User: The binder covers a surface of the protein ApaG made mostly of strands, along with nearby loops and a bit of helix. It is a 72-residue minibinder.

The target sequence is: MESVLQKKLATFSSSTNGIDVSVVPEYLIEHSDPQTHQFVWAYHVAIKNSSNYTIQILSRHWKIADSNGLRQEIVGEGLVGRKPTLRPGETFDYSSGTPLKTPSGFMSGQFHAIAEACGRFTIEVPAFALDSPLTSEKIH

The starting binder is: MIRISTRQYGELLVELVRQLGRDPTFAEMKAFTDARGIRVVADLEGDVENAPELSYLEPQELYFIELLKLRR

Here is the predicted structure of the unmutated complex.
């Protein structure tokens, strides 16, 4: 029965100048409380350098929206308190999370990076949906 | 104001789990650190290109980063 209810998590991907970003959002039922309008997701980020340059990620910009139109932004230096350097072929992974007041919403963003030969550039993070299973309860 | 590392923040999170008998919400963790006058600065020793000048993490991001380390 558990395996029948186990859902594959969606993967959202994009590539900018050979830098591949994928994000897997995951609704956290144990940390959510719909009765108090608390809906919580983890997001699992992987960044792969498929370019021929060594890069360093310097900062992040997140845009978060709920289904009522409430918007938030996070802008800051580093990525999880780090500025990872990625040689060609290397990958950096991390996970974080976000709450919403609604059972669904949306995130997008960008990373700012520097390459030894090319200076500064922006890496697009794919827009990804924050969906919860509670939004599909109408079947019954 | 008390400045602590991300490692020390994770230790405080464990302490609050102990006090509550469950994982705290972000709001509960924020109240816990605010009552103590705590500000977290990044402390990333032994990792790729982690500089001491790393900026202050947004509290929500930090909470989830550290919570997910404990639970997965």
């Amino acid at each position: 029965m558990e395996s029948v209810l186990q859902k594959k998590l969606a993967t959202f991907s994009s590539s900018t100048n050979g830098i591949d970003v994928s994000v897997v959002p995951e609704y956290l039922i144990e940390h959510s409380d719909p009765q108090t309008h608390q809906f919580v997701w983890a997001y699992h980020v992987a960044i792969k350098n498929s370019s021929n340059y060594t890069i360093q990620i310097l900062s992040r910009h997140w845009k978060i929206a709920d289904s009522n139109g409430l918007r938030q932004e996070i802008v800051g230096e580093g990525l999880v308190g780090r500025k990872p350097t990625l040689r060609p072929g290397e990958t950096f992974d991390y996970s974080s999370g976000t709450p919403l007041k609604t059972p669904s919403g949306f995130m997008s963003g960008q990373f700012h990076a520097i390459a030894e030969a090319c200076g500064r550039f922006t890496i697009e993070v794919p827009a990804f949906a924050l969906d919860s299973p509670l939004t599909s309860e109408k079947i019954h | 104001m008390i400045r602590i590392s991300t490692r020390q923040y994770g230790e405080l999170l464990v302490e609050l789990v102990r006090q509550l008998g469950r994982d705290p919400t972000f709001a509960e963790m924020k109240a816990f650190t605010d009552a103590r006058g705590i500000r977290v600065v990044a402390d990333l020793e032994g990792d790729v290109e982690n500089a001491p000048e790393l900026s202050y993490l947004e509290p929500q991001e930090l909470y989830f980063i550290e919570l997910l380390k404990l639970r997965r």

How do the two meet?

Expert: The binder's third helix does most of the touching, lying across the target's strands, while binder loops reach the target's H31, G81 and R82. Every structure and binding change discussed here is a computed prediction rather than an experimental observation.

User: Does the binder swap I65→W improve recognition of the target?

Expert: No, predicted recognition is far worse. I65, on the third helix, rests against the target's V80 and S96. With tryptophan, the binder has no reliable placement, which suggests the large double ring does not fit there.

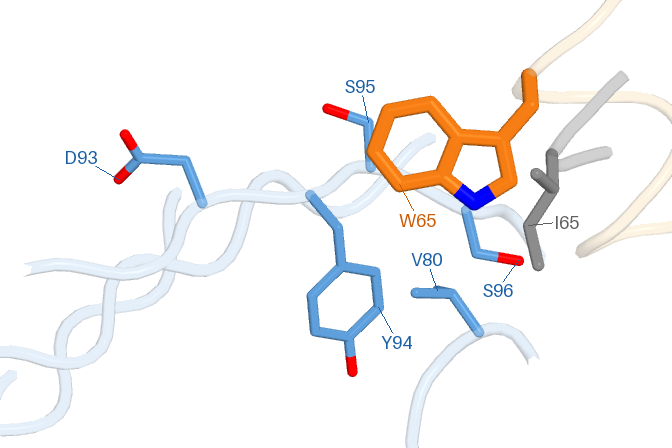
I65→W, laid onto the earlier pose near target V80, Y94 and S96, with the old side chain gray, the new one orange and target residues blue. In every panel, a dashed line is a polar contact in that particular model; the text follows the consensus of the predictions, so the two can differ.

User: Would Q60→L strengthen the binder's grip?

Expert: No, the modelled grip weakens sharply. The binder's Q60, in the same helix, hydrogen-bonds to the target's T98 and leans on P99. Leucine's side chain cannot hydrogen-bond, and the binding arrangement becomes uncertain, so polarity may matter here.

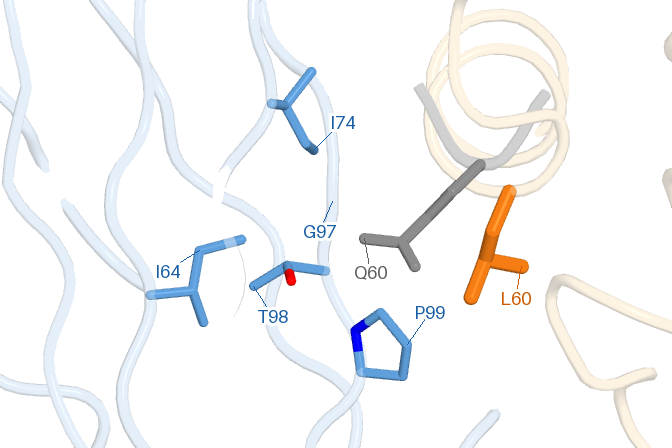
Q60→L beside target I74, T98 and P99.

User: Up, down or flat: how does a variant with D23→W, E53→Q, E58→Y and L68→M affect binding?

Expert: Down, in the prediction. The binder's loop residue D23 hydrogen-bonds to the target's H31, while E53 has no lasting contact. On the helix, E58 touches target I74, and L68 sits against target A42, S95 and S96. The variant finds no dependable pose, and the loss cannot be assigned to any one swap.

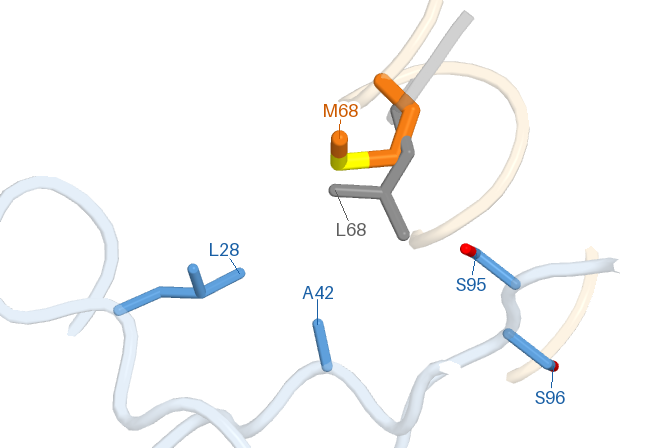
L68→M near target A42, S95 and S96.

User: Does L68→F compromise binding relative to the best design so far?

Expert: Yes, it is predicted to. Phenylalanine keeps the position hydrophobic, but its placement is unclear. The small target residues A42, S95 and S96 may form a seat better suited to leucine than to a rigid, flat ring.

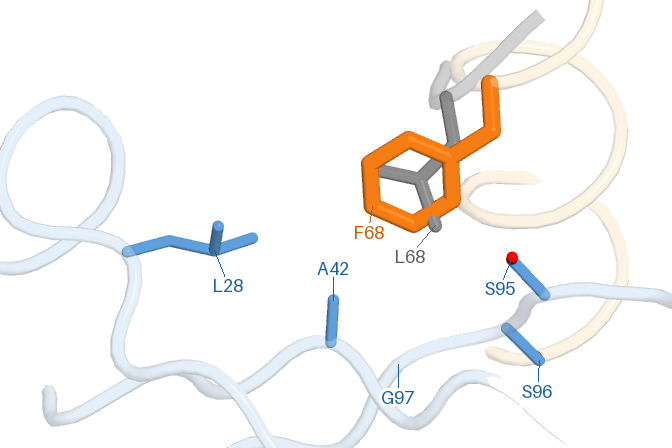
L68→F near target L28, A42 and S96.

User: With L67→E, would the binder hold on more firmly?

Expert: No, it is expected to hold far less firmly. The binder's L67 lies against the target's H31, and with glutamate no convincing complex emerges. The histidine ring probably prefers nonpolar cover from this position to a charge that is costly to pull out of water.

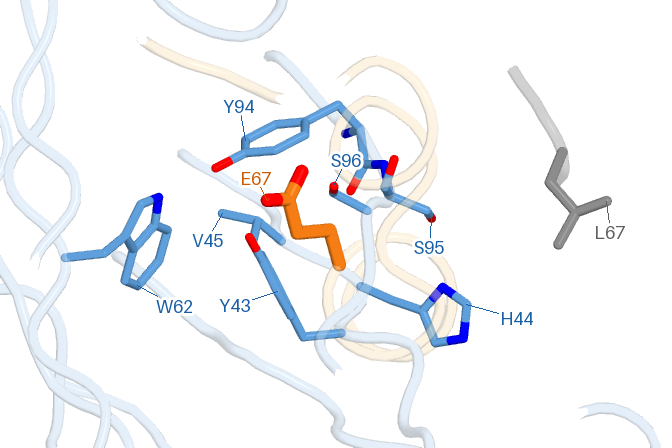
L67→E, laid onto the earlier pose, with target Y43, W62 and Y94.

User: Does N50→F improve binding, or is it a liability?

Expert: It is a predicted liability. N50 sits in a binder loop with no persistent target contact, yet phenylalanine leaves the pose in doubt. The contacts do not explain this, though asparagine may help shape the loop.

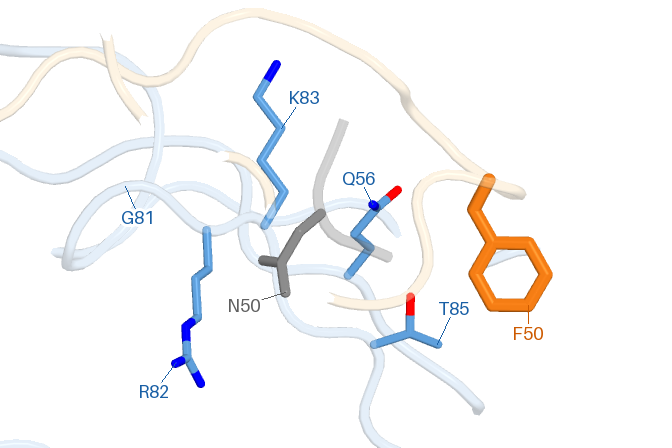
N50→F, laid onto the earlier pose, with target G81, R82 and K83.

User: Does Q60→D give better recognition?

Expert: No, computed recognition worsens, and the binder's position is again unresolved. Aspartate is polar, but shorter than glutamine and negatively charged, so it may serve the target's T98 and P99 poorly. Taken with leucine, this suggests the position needs reach as well as polarity.

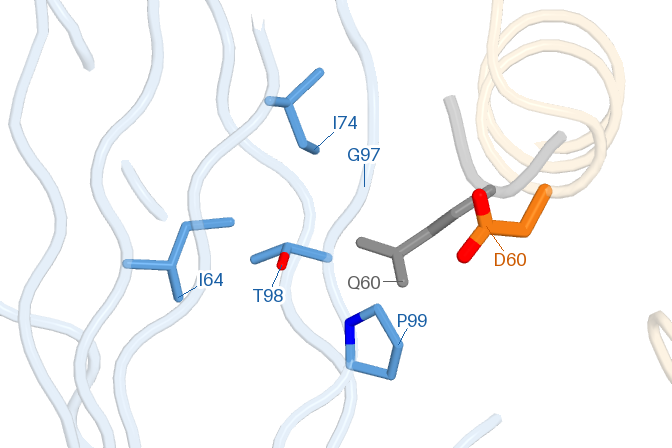
Q60→D beside target G97, T98 and P99.

User: Would L68→K tighten the grip?

Expert: No, the predicted grip is much weaker, with no trustworthy pose. Lysine brings a charge to where leucine covers the target's A42, S95 and S96, with no acidic partner among them. Since phenylalanine also loses, both shape and nonpolar character seem to count.

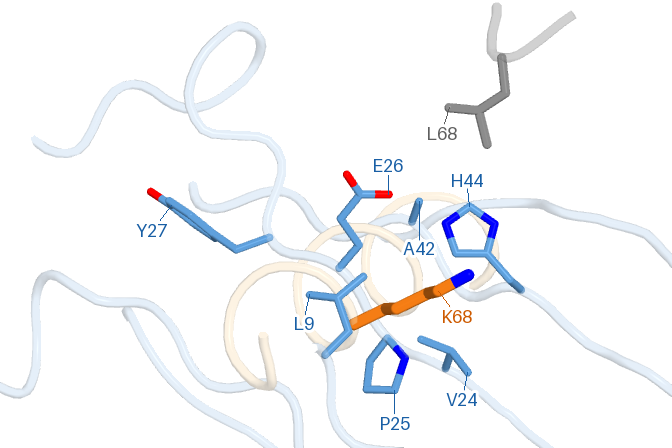
L68→K, laid onto the earlier pose, with target E26, A42 and H44.

User: Is binding up, down or flat with I65→L?

Expert: The prediction is down. Leucine has the same atoms as isoleucine but branches farther from the backbone, and even that leaves the docking uncertain. Together with tryptophan, it suggests the space by the target's V80 and S96 is particular about shape.

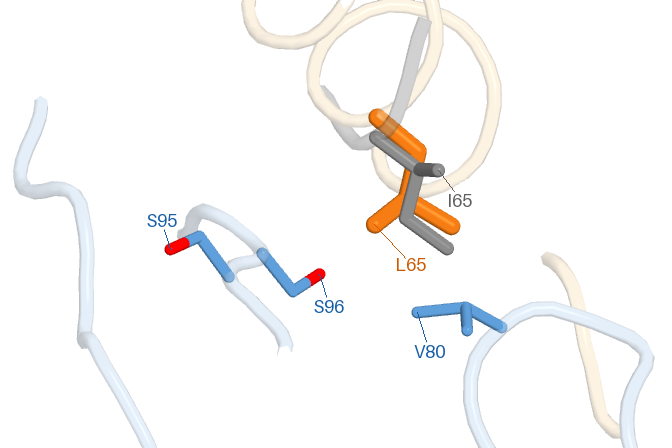
I65→L against target V80, S95 and S96.

User: Does S55→E compromise binding?

Expert: No, it is a predicted improvement, and this variant becomes the best design so far. Neither serine nor glutamate keeps a steady target contact from this binder loop, so direct contacts do not account for the gain. Longer-range attraction to the target's R60 is one possibility.

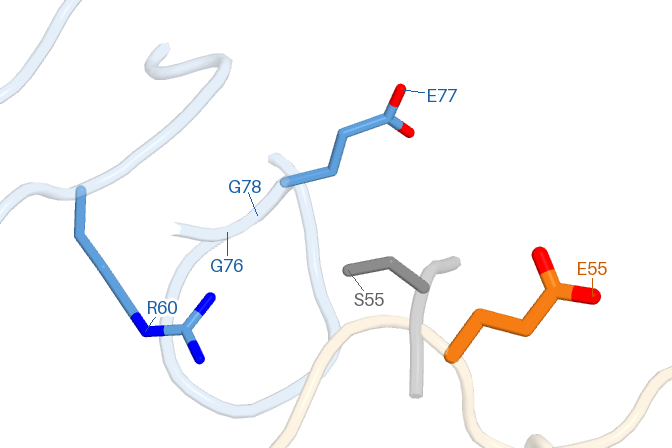
S55→E near target R60, G76 and E77.

User: If that design also had Q60→M, F64→L, L67→H and L68→I, would it hold more firmly?

Expert: No, far less firmly in the model. These swaps rework much of the helix's binding face. Q60 now just leans on the target's P99, F64 spreads over target V40 and S96 through P99, L67 covers target H31, and L68 keeps its seat by target A42. No credible pose remains. Losing the broad phenylalanine ring could contribute, but its effect is not isolated.

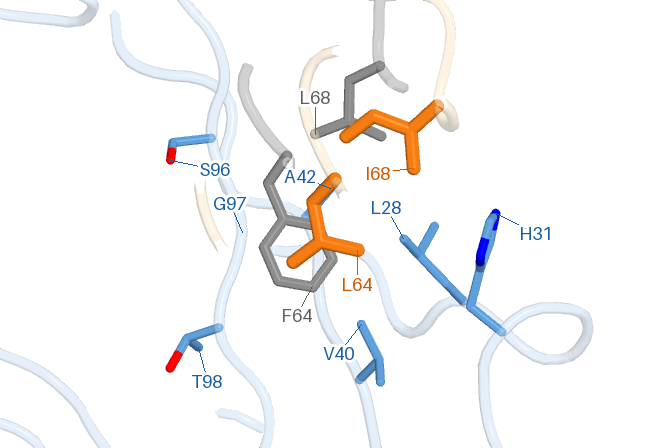
F64→L and L68→I near target V40, A42 and S96.

User: Is P59→L an improvement or a liability?

Expert: It is a large predicted improvement, and it joins S55→E in the best design so far. Neither residue at 59 has a stable target contact, but the pose shifts. Binder L44 gains contact with target R82, L54 takes up target V80, and L57 leaves V80 and meets target Q72. Binder Y56 loses its backbone hydrogen bond to target R60 and its contact with E77. Proline constrains the backbone, so replacing it near the start of the third helix may let the helix and preceding loop settle differently.

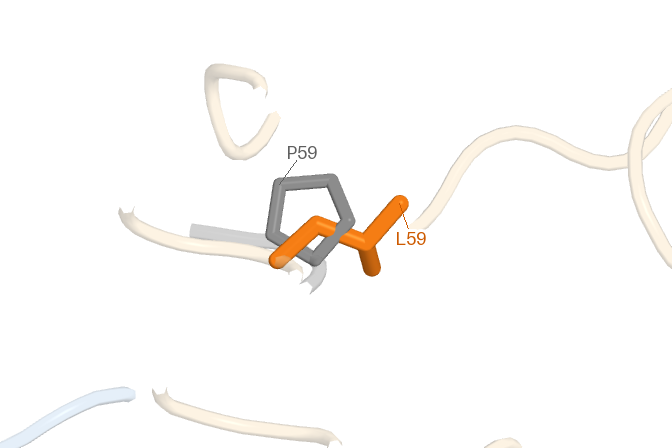
P59→L, with no target residue near enough to draw.

User: Do D43→N, L44→Y, Q60→R and R72→Q together improve recognition?

Expert: Yes, predicted recognition improves, and all four carry forward into the best design so far. The binder's new R60 keeps the contact with target P99 and adds a hydrogen bond to target Q72, consistent with a long polar side chain suiting that position. In the binder's loop, Y44 retains leucine's contacts with target G81 and R82, including a backbone-to-backbone hydrogen bond with G81. Position 43 only grazes G81 either way, and the binder's last residue stays without a regular contact. The added bond is a plausible contributor, but no swap can be credited alone.

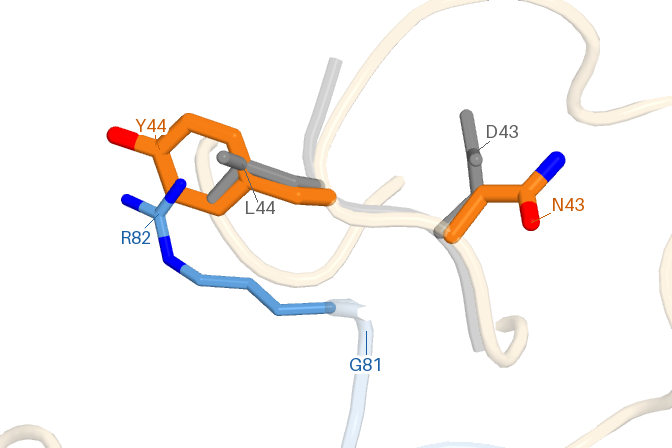
L44→Y and D43→N beside target G81 and R82.

User: Would L54→M, R60→L, F64→L and L68→S strengthen the grip?

Expert: No, the computed grip falls steeply, and the binder cannot be placed with any certainty. The swaps alter L54's contact with target V80, remove the side chain that bonds to target Q72, and shrink F64 and L68, which cover the strand around target S96. Any of these could contribute.

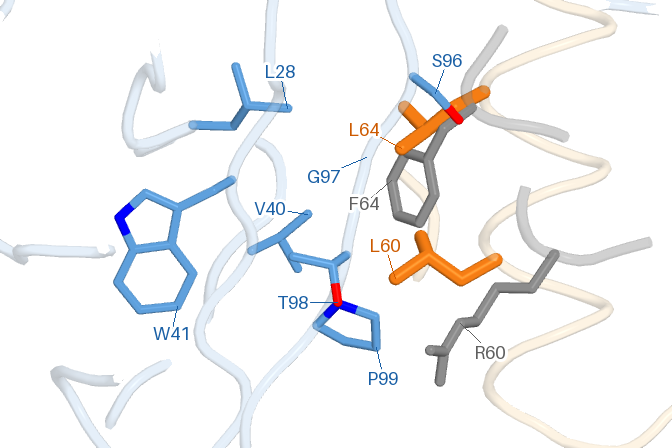
F64→L and R60→L near target V40, G97 and P99.

User: Does D23→Y send binding up, down or flat?

Expert: About flat in the prediction, so the best design so far keeps D23. Aspartate hydrogen-bonds to the target's H31, whereas tyrosine rests against it. Histidine can partner both polar groups and aromatic rings, so one interaction may roughly replace the other.

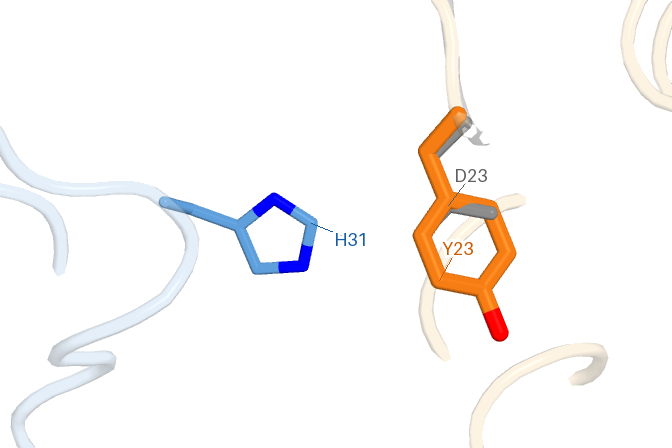
D23→Y beside target H31.

User: Do Y9→F, A42→P, N43→A and L57→G compromise binding?

Expert: Yes, severely, according to the prediction. Position 9, in the binder's first helix, has no consistent contact either way. Binder positions 42 and 43 lose their faint touch on target G81, and glycine gives up L57's contacts with target Q72 and I74. The pose moves: binder Y44 loses its backbone bond to G81 and its contact with R82, and binder E61 leaves I74. Proline might distort the loop and glycine loosen the helix, but their effects cannot be separated.

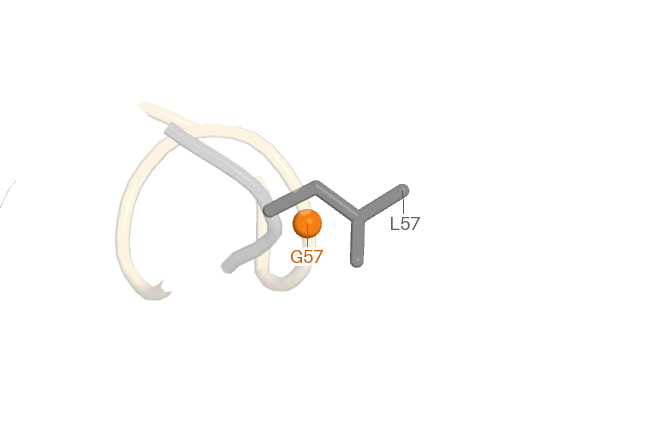
L57→G, with the old binder laid onto the new pose and no target residue near enough to draw.

User: Given L54→W, would the binder hold the target more firmly?

Expert: No, its modelled hold is far weaker. L54, in the loop before the third helix, nestles against the target's V80, while tryptophan only brushes target R60 and G81. Binder L62 also loses V80, and F64's added contact with target T98 does not make up for it. The ring seems too bulky for close packing around that valine.

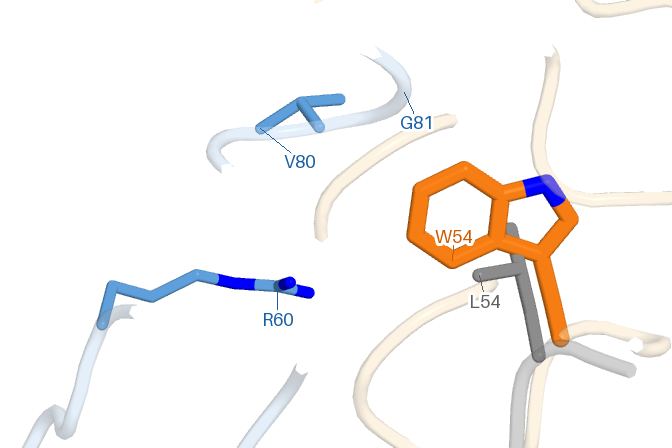
L54→W near target R60, V80 and G81.

User: Which design is best overall?

Expert: The one carrying D43→N, L44→Y, S55→E, P59→L, Q60→R and R72→Q. It is predicted to bind far better than the start, and its interface is modelled with confidence.

Its sequence is: MIRISTRQYGELLVELVRQLGRDPTFAEMKAFTDARGIRVVANYEGDVENAPELEYLELRELYFIELLKLRQ

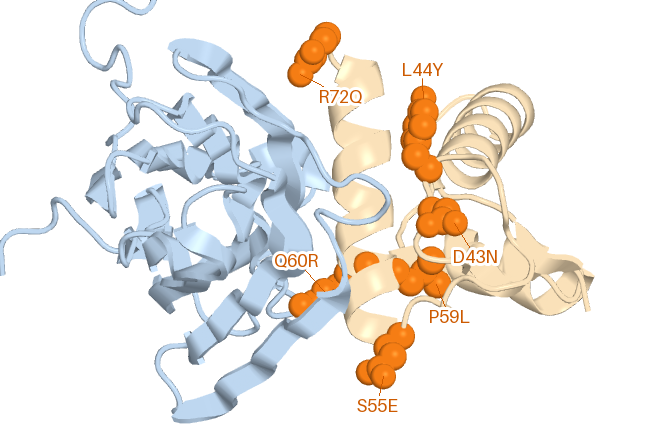
The final complex, with the target pale blue, the binder pale orange and side chains that differ from the start as orange spheres.

User: What does this target want from a binder?

Expert: The predictions favor a closely fitted hydrophobic helix face. Binder F64 covers target V40, S96, G97 and P99, I65 meets V80, Y94 and S96, L67 covers H31, and L68 sits on A42, S95 and S96. Binder L54 and L62 add packing around target V80, and L57 lies on target Q72 and I74.

Polar contacts complete the modelled interface. Binder E58 and E61 form salt bridges with target R60, and E61 also hydrogen-bonds to target W62, though neither glutamate is tested alone. Binder position 60 appears to suit a long polar side chain, such as arginine reaching target Q72. The backbone of binder Y44 pairs with target G81, and position 23 accepts aspartate or tyrosine against target H31. Without steady contacts of their own, glutamate at 55 and leucine in place of proline at 59 are also favored.

The predictions argue against large aromatic rings at binder positions 50, 54, 65 and 68, glutamate at 67, lysine at 68, and leucine or aspartate at 60. At 65, they prefer isoleucine even over leucine.